# Substitutions in a nanobody against ribonuclease VapC

A loop proline on the target, ribonuclease VapC from Bacillota, stood out in the starting complex, ringed by side chains from the nanobody's framework and CDR3. The rest of the site was largely helical. All structures and outcomes described here came from computational prediction and assessment of the interface, with nothing measured.

Target sequence: MVMLDTNILVYAIRHPGDAINDVLAEHVANDICISSITYGELEYGVCKSSNPEQNRQALRQMLSGIPILDFDWRAAEHFGDIFADLERRDQRIGERDMLIAAHARSLGYTLVTNNTREFSRVDGLIVVDWLKRE

Starting nanobody: QVQLQESGGGLVQAGGSLRLSCAASGSISSINAMGWYRQAPGKQRELVAVIFFGYIDYADSVKGRFTISRDNAKNTVYLQMDSLRPEDTAVYYCNARNIFRPRDNYWGQGTQVTVSS

Folding the sequences together gives this model.
Amino acid sequence: MVMLDTNILVYAIRHPGDAINDVLAEHVANDICISSITYGELEYGVCKSSNPEQNRQALRQMLSGIPILDFDWRAAEHFGDIFADLERRDQRIGERDMLIAAHARSLGYTLVTNNTREFSRVDGLIVVDWLKRE
Amino acid sequence: QVQLQESGGGLVQAGGSLRLSCAASGSISSINAMGWYRQAPGKQRELVAVIFFGYIDYADSVKGRFTISRDNAKNTVYLQMDSLRPEDTAVYYCNARNIFRPRDNYWGQGTQVTVSS
């Protein structure tokens, strides 16, 4: 099971016909999940839309084959550890990125993202970039 | 199959405005992303704007000048283009697809937008 960062979904949305869409199709319903933090970023877009109820239903329907995992207290423990460690090393990353990293690490899941530079700073997190896989 | 009908292109002077429309018809139930892409002569096709449910994204070159919107009842996406520049001259293509199903990726025939200085 791998966890998708929001940026991979955004890239797939921006680039029709890109190989990333084939990779996503191969993994849907079996191997991929998203954090509730990532869902919140998508829901922000829904809330800004002219028809939030219709768009929310459509988003939920599209994600029906992709588990949305709740950010729980164990993920929160990992967040505290990641935040303290990065602050000590003066290598802070964005707070939402730390939440997503904490969530993936707490589950032992690989994080799929194109932001490998920042996420690679998190000890104990396996990061892959499906845009650069060859 | 999905058919896309673009309209609204034409010739306009720099600083002017145009509004593009793209109406989708056919087997549209699986479509979750619609957008506009453009191709100038000798260049690769590039993103202009995309809408994925409530999520909207723009190319940096058009932010603040172009606005994408969608009328779900008509299955029509619009591109309002303001403060047009000669650099915006291109064929504008509508795209409709499902980001998780590569076979559900459809393009319009394109509409020419020409911005004179």

Residues are numbered sequentially along each chain, without an antibody numbering scheme. Each variant was compared with the working design, the best up to that point.

## 1. N to A at position 95

The binder's N95, in CDR3, rested against that proline, the target's P16. With alanine there, the variant was predicted to fall far behind the working design and was dropped. No reliable binding pose emerged, so the cause was uncertain, but the amide may have supported the fit around P16.

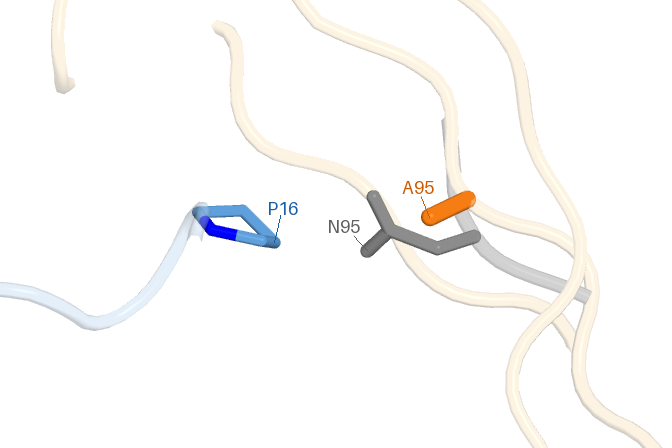
N to A at position 95 near the target's P16, with the old side chain gray, the new one orange and target residues blue. Throughout, dashed lines are the polar contacts of just the one model drawn; the text goes by what most predictions agree on, which may be fewer bonds.

## 2. R to W at position 97

In CDR3, R97 hydrogen-bonded to the backbone of the target's A12 and I13 and lay against I13 and P16. The tryptophan variant was an about equally effective binder in the prediction and was not kept. The ring preserved the packing but lost the hydrogen bonds. New contacts nearby, including a backbone hydrogen bond from the binder's I99 to the target's N21, may have compensated.

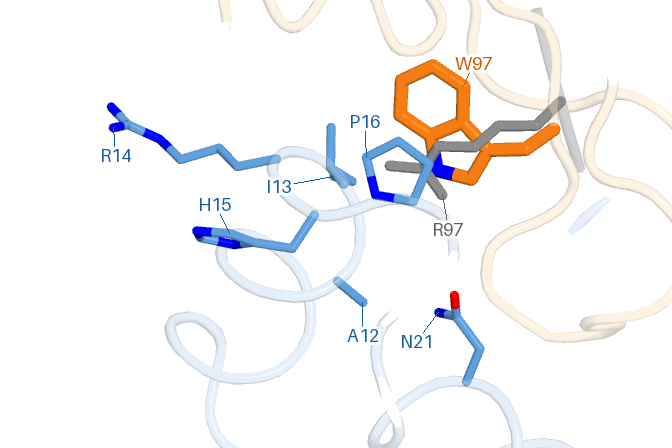
R to W at position 97, with target residues A12, I13, R14, H15, P16 and N21.

## 3. Y to F at position 55

The CDR2 residue Y55 touched the target's V10 and I13. Removing its hydroxyl did not appreciably move predicted binding, and tyrosine stayed. Phenylalanine reached only V10, suggesting that neither the hydroxyl nor this contact with I13 contributed much.

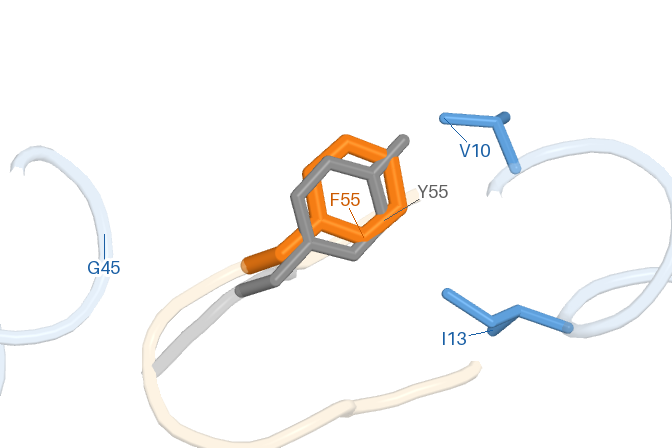
Y to F at position 55, with target residues V10, I13 and G45.

## 4. F to L at position 53

F53, in CDR2, sat on a target helix at N55, A58, L59 and M62. With leucine, the variant was expected to match the working design, which remained unchanged. Leucine gave up N55 but held the hydrophobic contacts, so an aromatic ring seemed unnecessary.

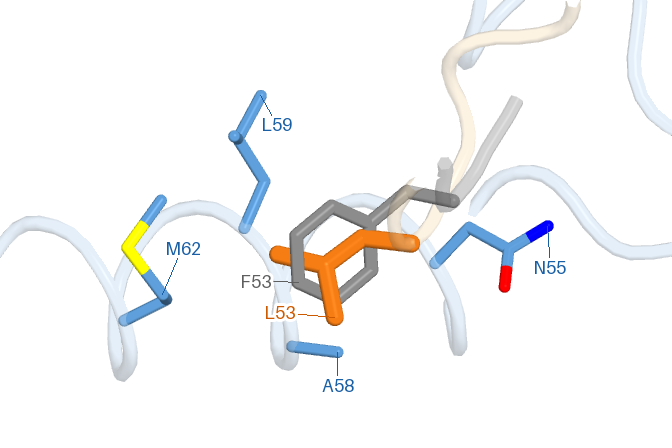
F to L at position 53, with target residues N55, A58, L59 and M62.

## 5. F to A at position 53

Alanine cut the same phenylalanine, lying across the target's N55, A58, L59 and M62, down to a methyl group. This variant was a stronger binder in the model and became the working design. Alanine still reached A58, L59 and M62, although the binder's F100 lost touch with M62. A very small side chain may have let CDR2 settle against the helix more comfortably than phenylalanine or leucine did.

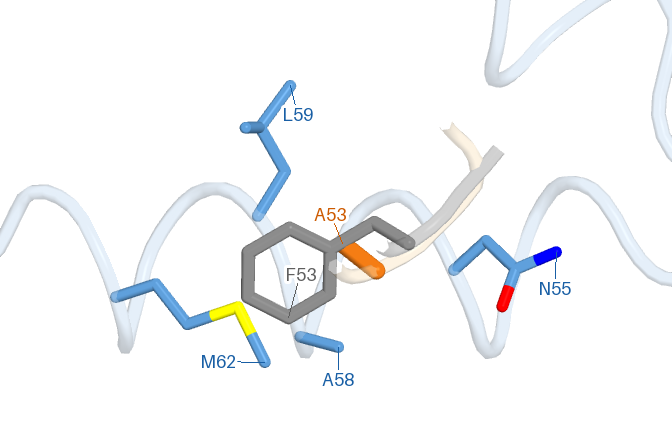
F to A at position 53, with target residues N55, A58, L59 and M62.

## 6. Y to L at position 55

Leucine replaced the tyrosine that leaned on the target's V10 and I13. The substitution improved predicted binding and was carried forward with A53. L55 faced a different patch, the target's L42, G45 and V46. A branched aliphatic side chain plausibly suited that nonpolar helical surface, which neither aromatic residue had packed against.

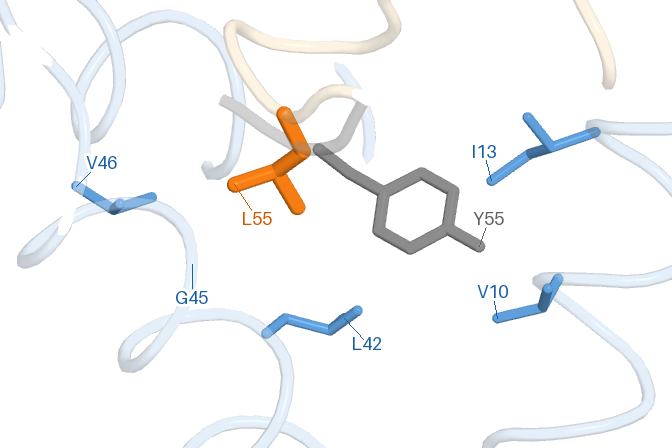
Y to L at position 55, with target residues V10, I13, L42, G45 and V46.

## 7. R to H at position 97

R97 still bonded to the target's backbone at A12 and I13 and touched I13 and P16. With histidine, the variant was predicted to outperform the working design, and H97 joined A53 and L55. It retained the packing and the hydrogen bond to I13, while the binder's I99 gained contact with A12 and its F100 left L9. Histidine may have offered a compact fit while keeping a backbone bond that tryptophan had lacked.

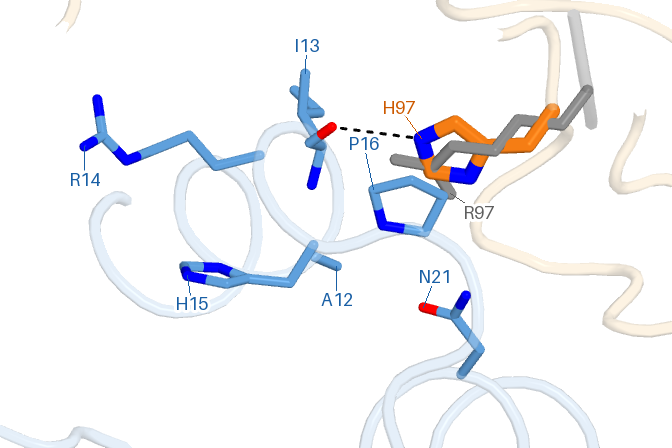
R to H at position 97, with target residues A12, I13, R14, H15, P16 and N21.

## 8. P to T at position 102

P102, in CDR3, lay against the target's N21, D22 and A25. The threonine variant was a weaker binder by prediction and was set aside. It no longer reached A25, and losing proline's rigid ring may also have loosened the loop.

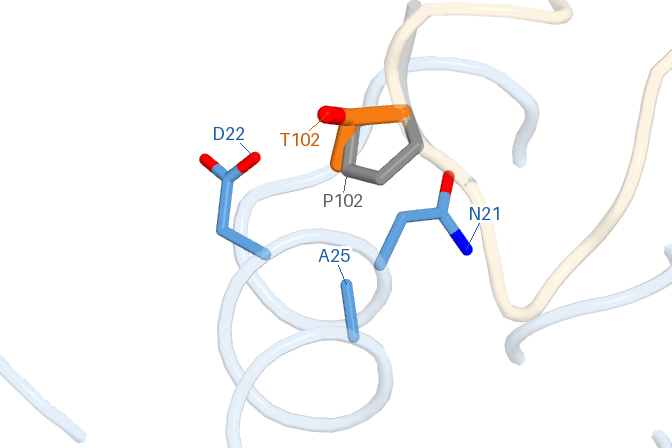
P to T at position 102, with target residues N21, D22 and A25.

## 9. G to F at position 54

G54, in CDR2, only grazed the target's G45, S49 and N55. Phenylalanine severely impaired predicted binding, so glycine stayed. The ring contacted the target's L42, G45, V46, N55 and L59, but the binder's A53 lost L59 and its framework N72 no longer packed against Q54. The added bulk probably displaced its neighbours.

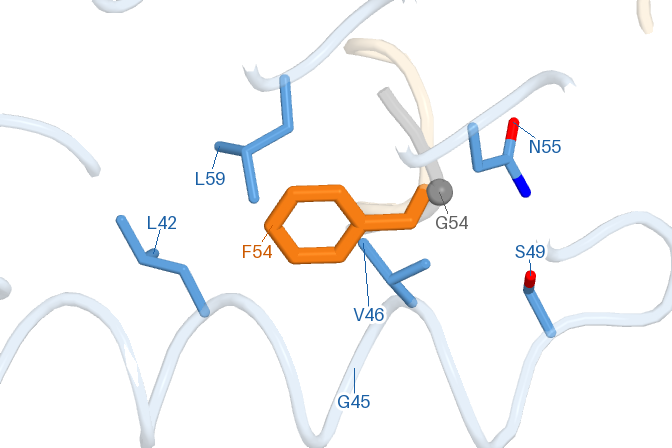
G to F at position 54, with target residues L42, G45, V46, S49, N55 and L59.

## 10. D to W at position 57

D57, in CDR2, formed a salt bridge with the target's R14. With tryptophan, the variant was expected to bind about as well as the working design and was not adopted. W57 lay on the target's V10 and I13, and the binder's L55 regained contacts with L42, G45 and V46 that had lapsed in the working design's model. This hydrophobic packing apparently offset losing both the salt bridge and the binder's N72 contacts with Q54.

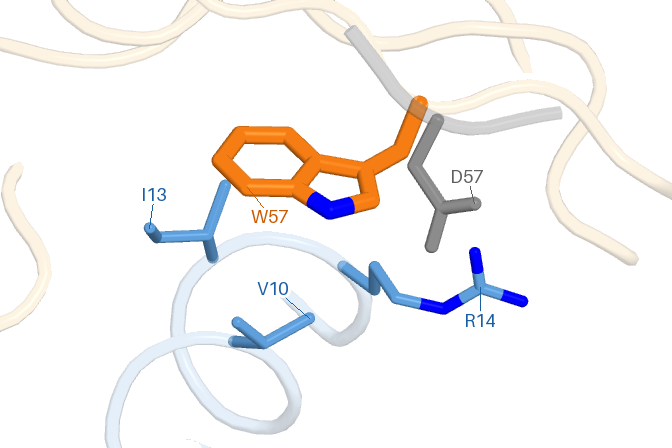
D to W at position 57, with target residues V10, I13 and R14.

## 11. G to E at position 54

Glutamate put a charged side chain where glycine had skimmed the target's G45, S49 and N55. The variant was computed to be a weaker binder and was discarded. E54 touched those residues and V46 and hydrogen-bonded to N55, but the binder's A53 lost A58 and its N72 lost Q54. Again, filling this space seemed to disturb nearby contacts.

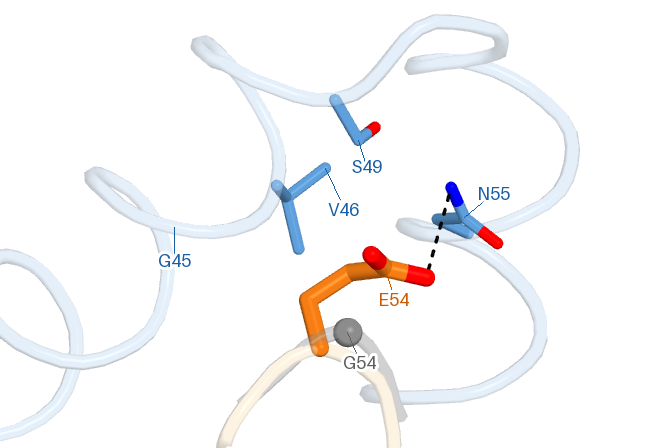
G to E at position 54, with target residues G45, V46, S49 and N55.

## 12. N to W at position 95

Tryptophan took the place of the asparagine beside the target's P16. The substitution sharply reduced predicted binding and was rejected. As with alanine, the complex could not be modelled with confidence. Losses with both a smaller and a larger residue suggested a need for asparagine's size or polarity.

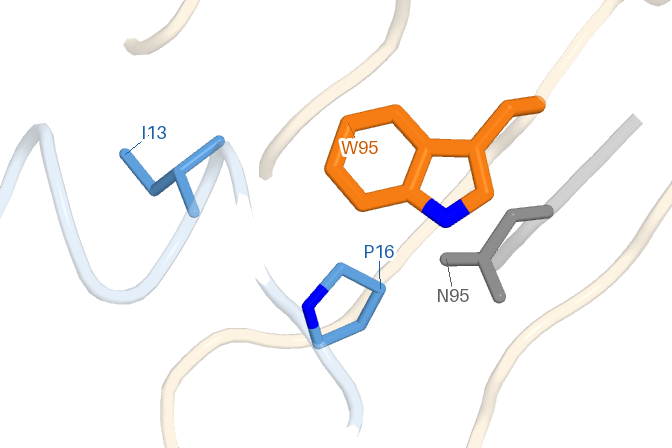
N to W at position 95, with target residues I13 and P16.

## 13. Y to F at position 58

Y58, in CDR2, made only glancing contact with the target's R14. With phenylalanine, the variant was predicted to draw level with the working design, and tyrosine was retained. The ring remained peripheral, so the hydroxyl probably mattered little.

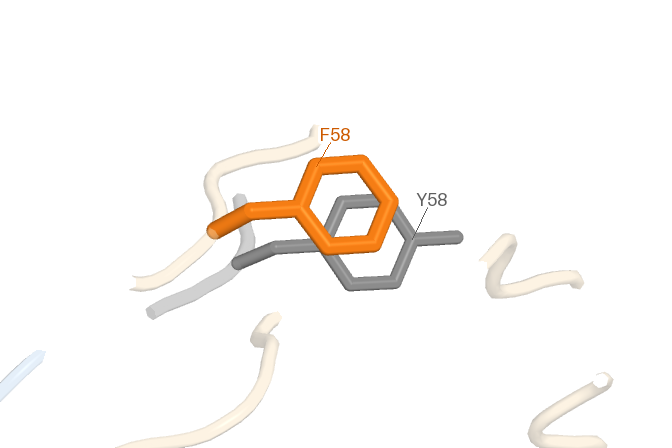
Y to F at position 58, with no target residue close enough to be drawn.

## 14. G to N at position 54

Asparagine offered a neutral polar side chain where glycine brushed the target's G45, S49 and N55. The variant was a weaker binder in the model and was not kept. N54 hydrogen-bonded to the target's backbone at L42 and G45 and touched G45, V46 and N55. These gains did not explain the decline. The loop may have depended on glycine's small size or backbone freedom.

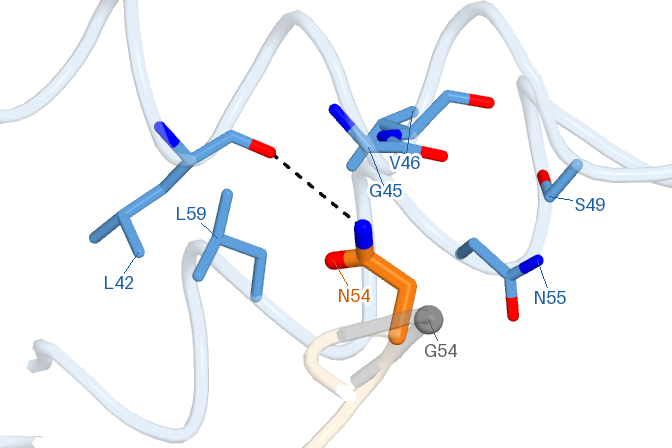
G to N at position 54, with target residues L42, G45, V46, S49, N55 and L59.

## 15. P to L at position 102

Leucine replaced the proline resting on the target's N21, D22 and A25. It lowered predicted binding, and proline stayed. L102 touched only D22, though the binder's H97 gained a hydrogen bond to the A12 backbone and its F100 reached L9. Like threonine, leucine lost A25, suggesting that proline's shape held CDR3 against this helix.

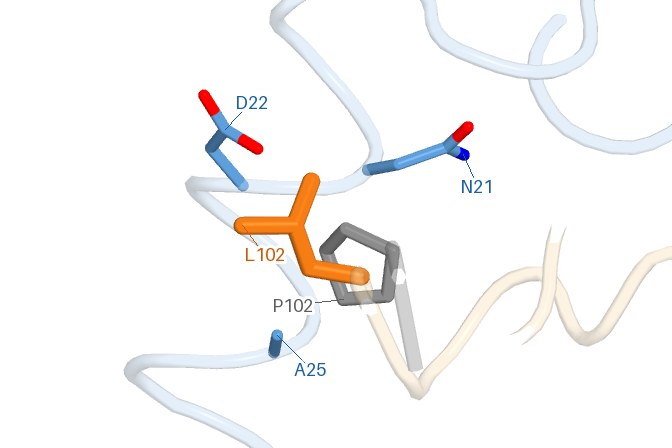
P to L at position 102, with target residues N21, D22 and A25.

## The resulting design

The best design carried F to A at position 53, Y to L at position 55 and R to H at position 97. It was predicted to bind far better than the starting nanobody, with a confidently modelled interface.

Final nanobody: QVQLQESGGGLVQAGGSLRLSCAASGSISSINAMGWYRQAPGKQRELVAVIFAGLIDYADSVKGRFTISRDNAKNTVYLQMDSLRPEDTAVYYCNAHNIFRPRDNYWGQGTQVTVSS

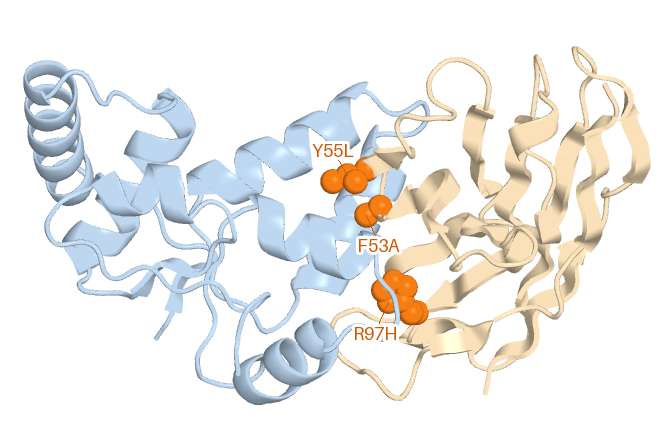
The whole final complex, with the target pale blue, the binder pale orange and side chains that differ from the start as orange spheres.

## What the predictions favored

The target's I13, R14 and P16 formed the centre of the modelled interface. The binder's Y37, N95, H97, N105 and W107 surrounded P16, while Y37 and H97 hydrogen-bonded to the neighbouring target backbone. The predictions favored asparagine at position 95 and compact, hydrogen-bonding histidine at 97. The binder's F52, I99 and F100 supplied hydrophobic packing, though they were never varied.

In CDR2, the predictions favored alanine at 53 against the target's A58, L59 and M62, glycine at 54, and leucine at 55. That leucine made no clear contact in the final model, so the reason for its benefit remained tentative. Position 57 accepted either a salt bridge or aromatic packing, and the hydroxyl at 58 appeared dispensable.

The predictions argued against replacing the binder's N95 or P102, and against adding a side chain at 54, even one that brought new contacts.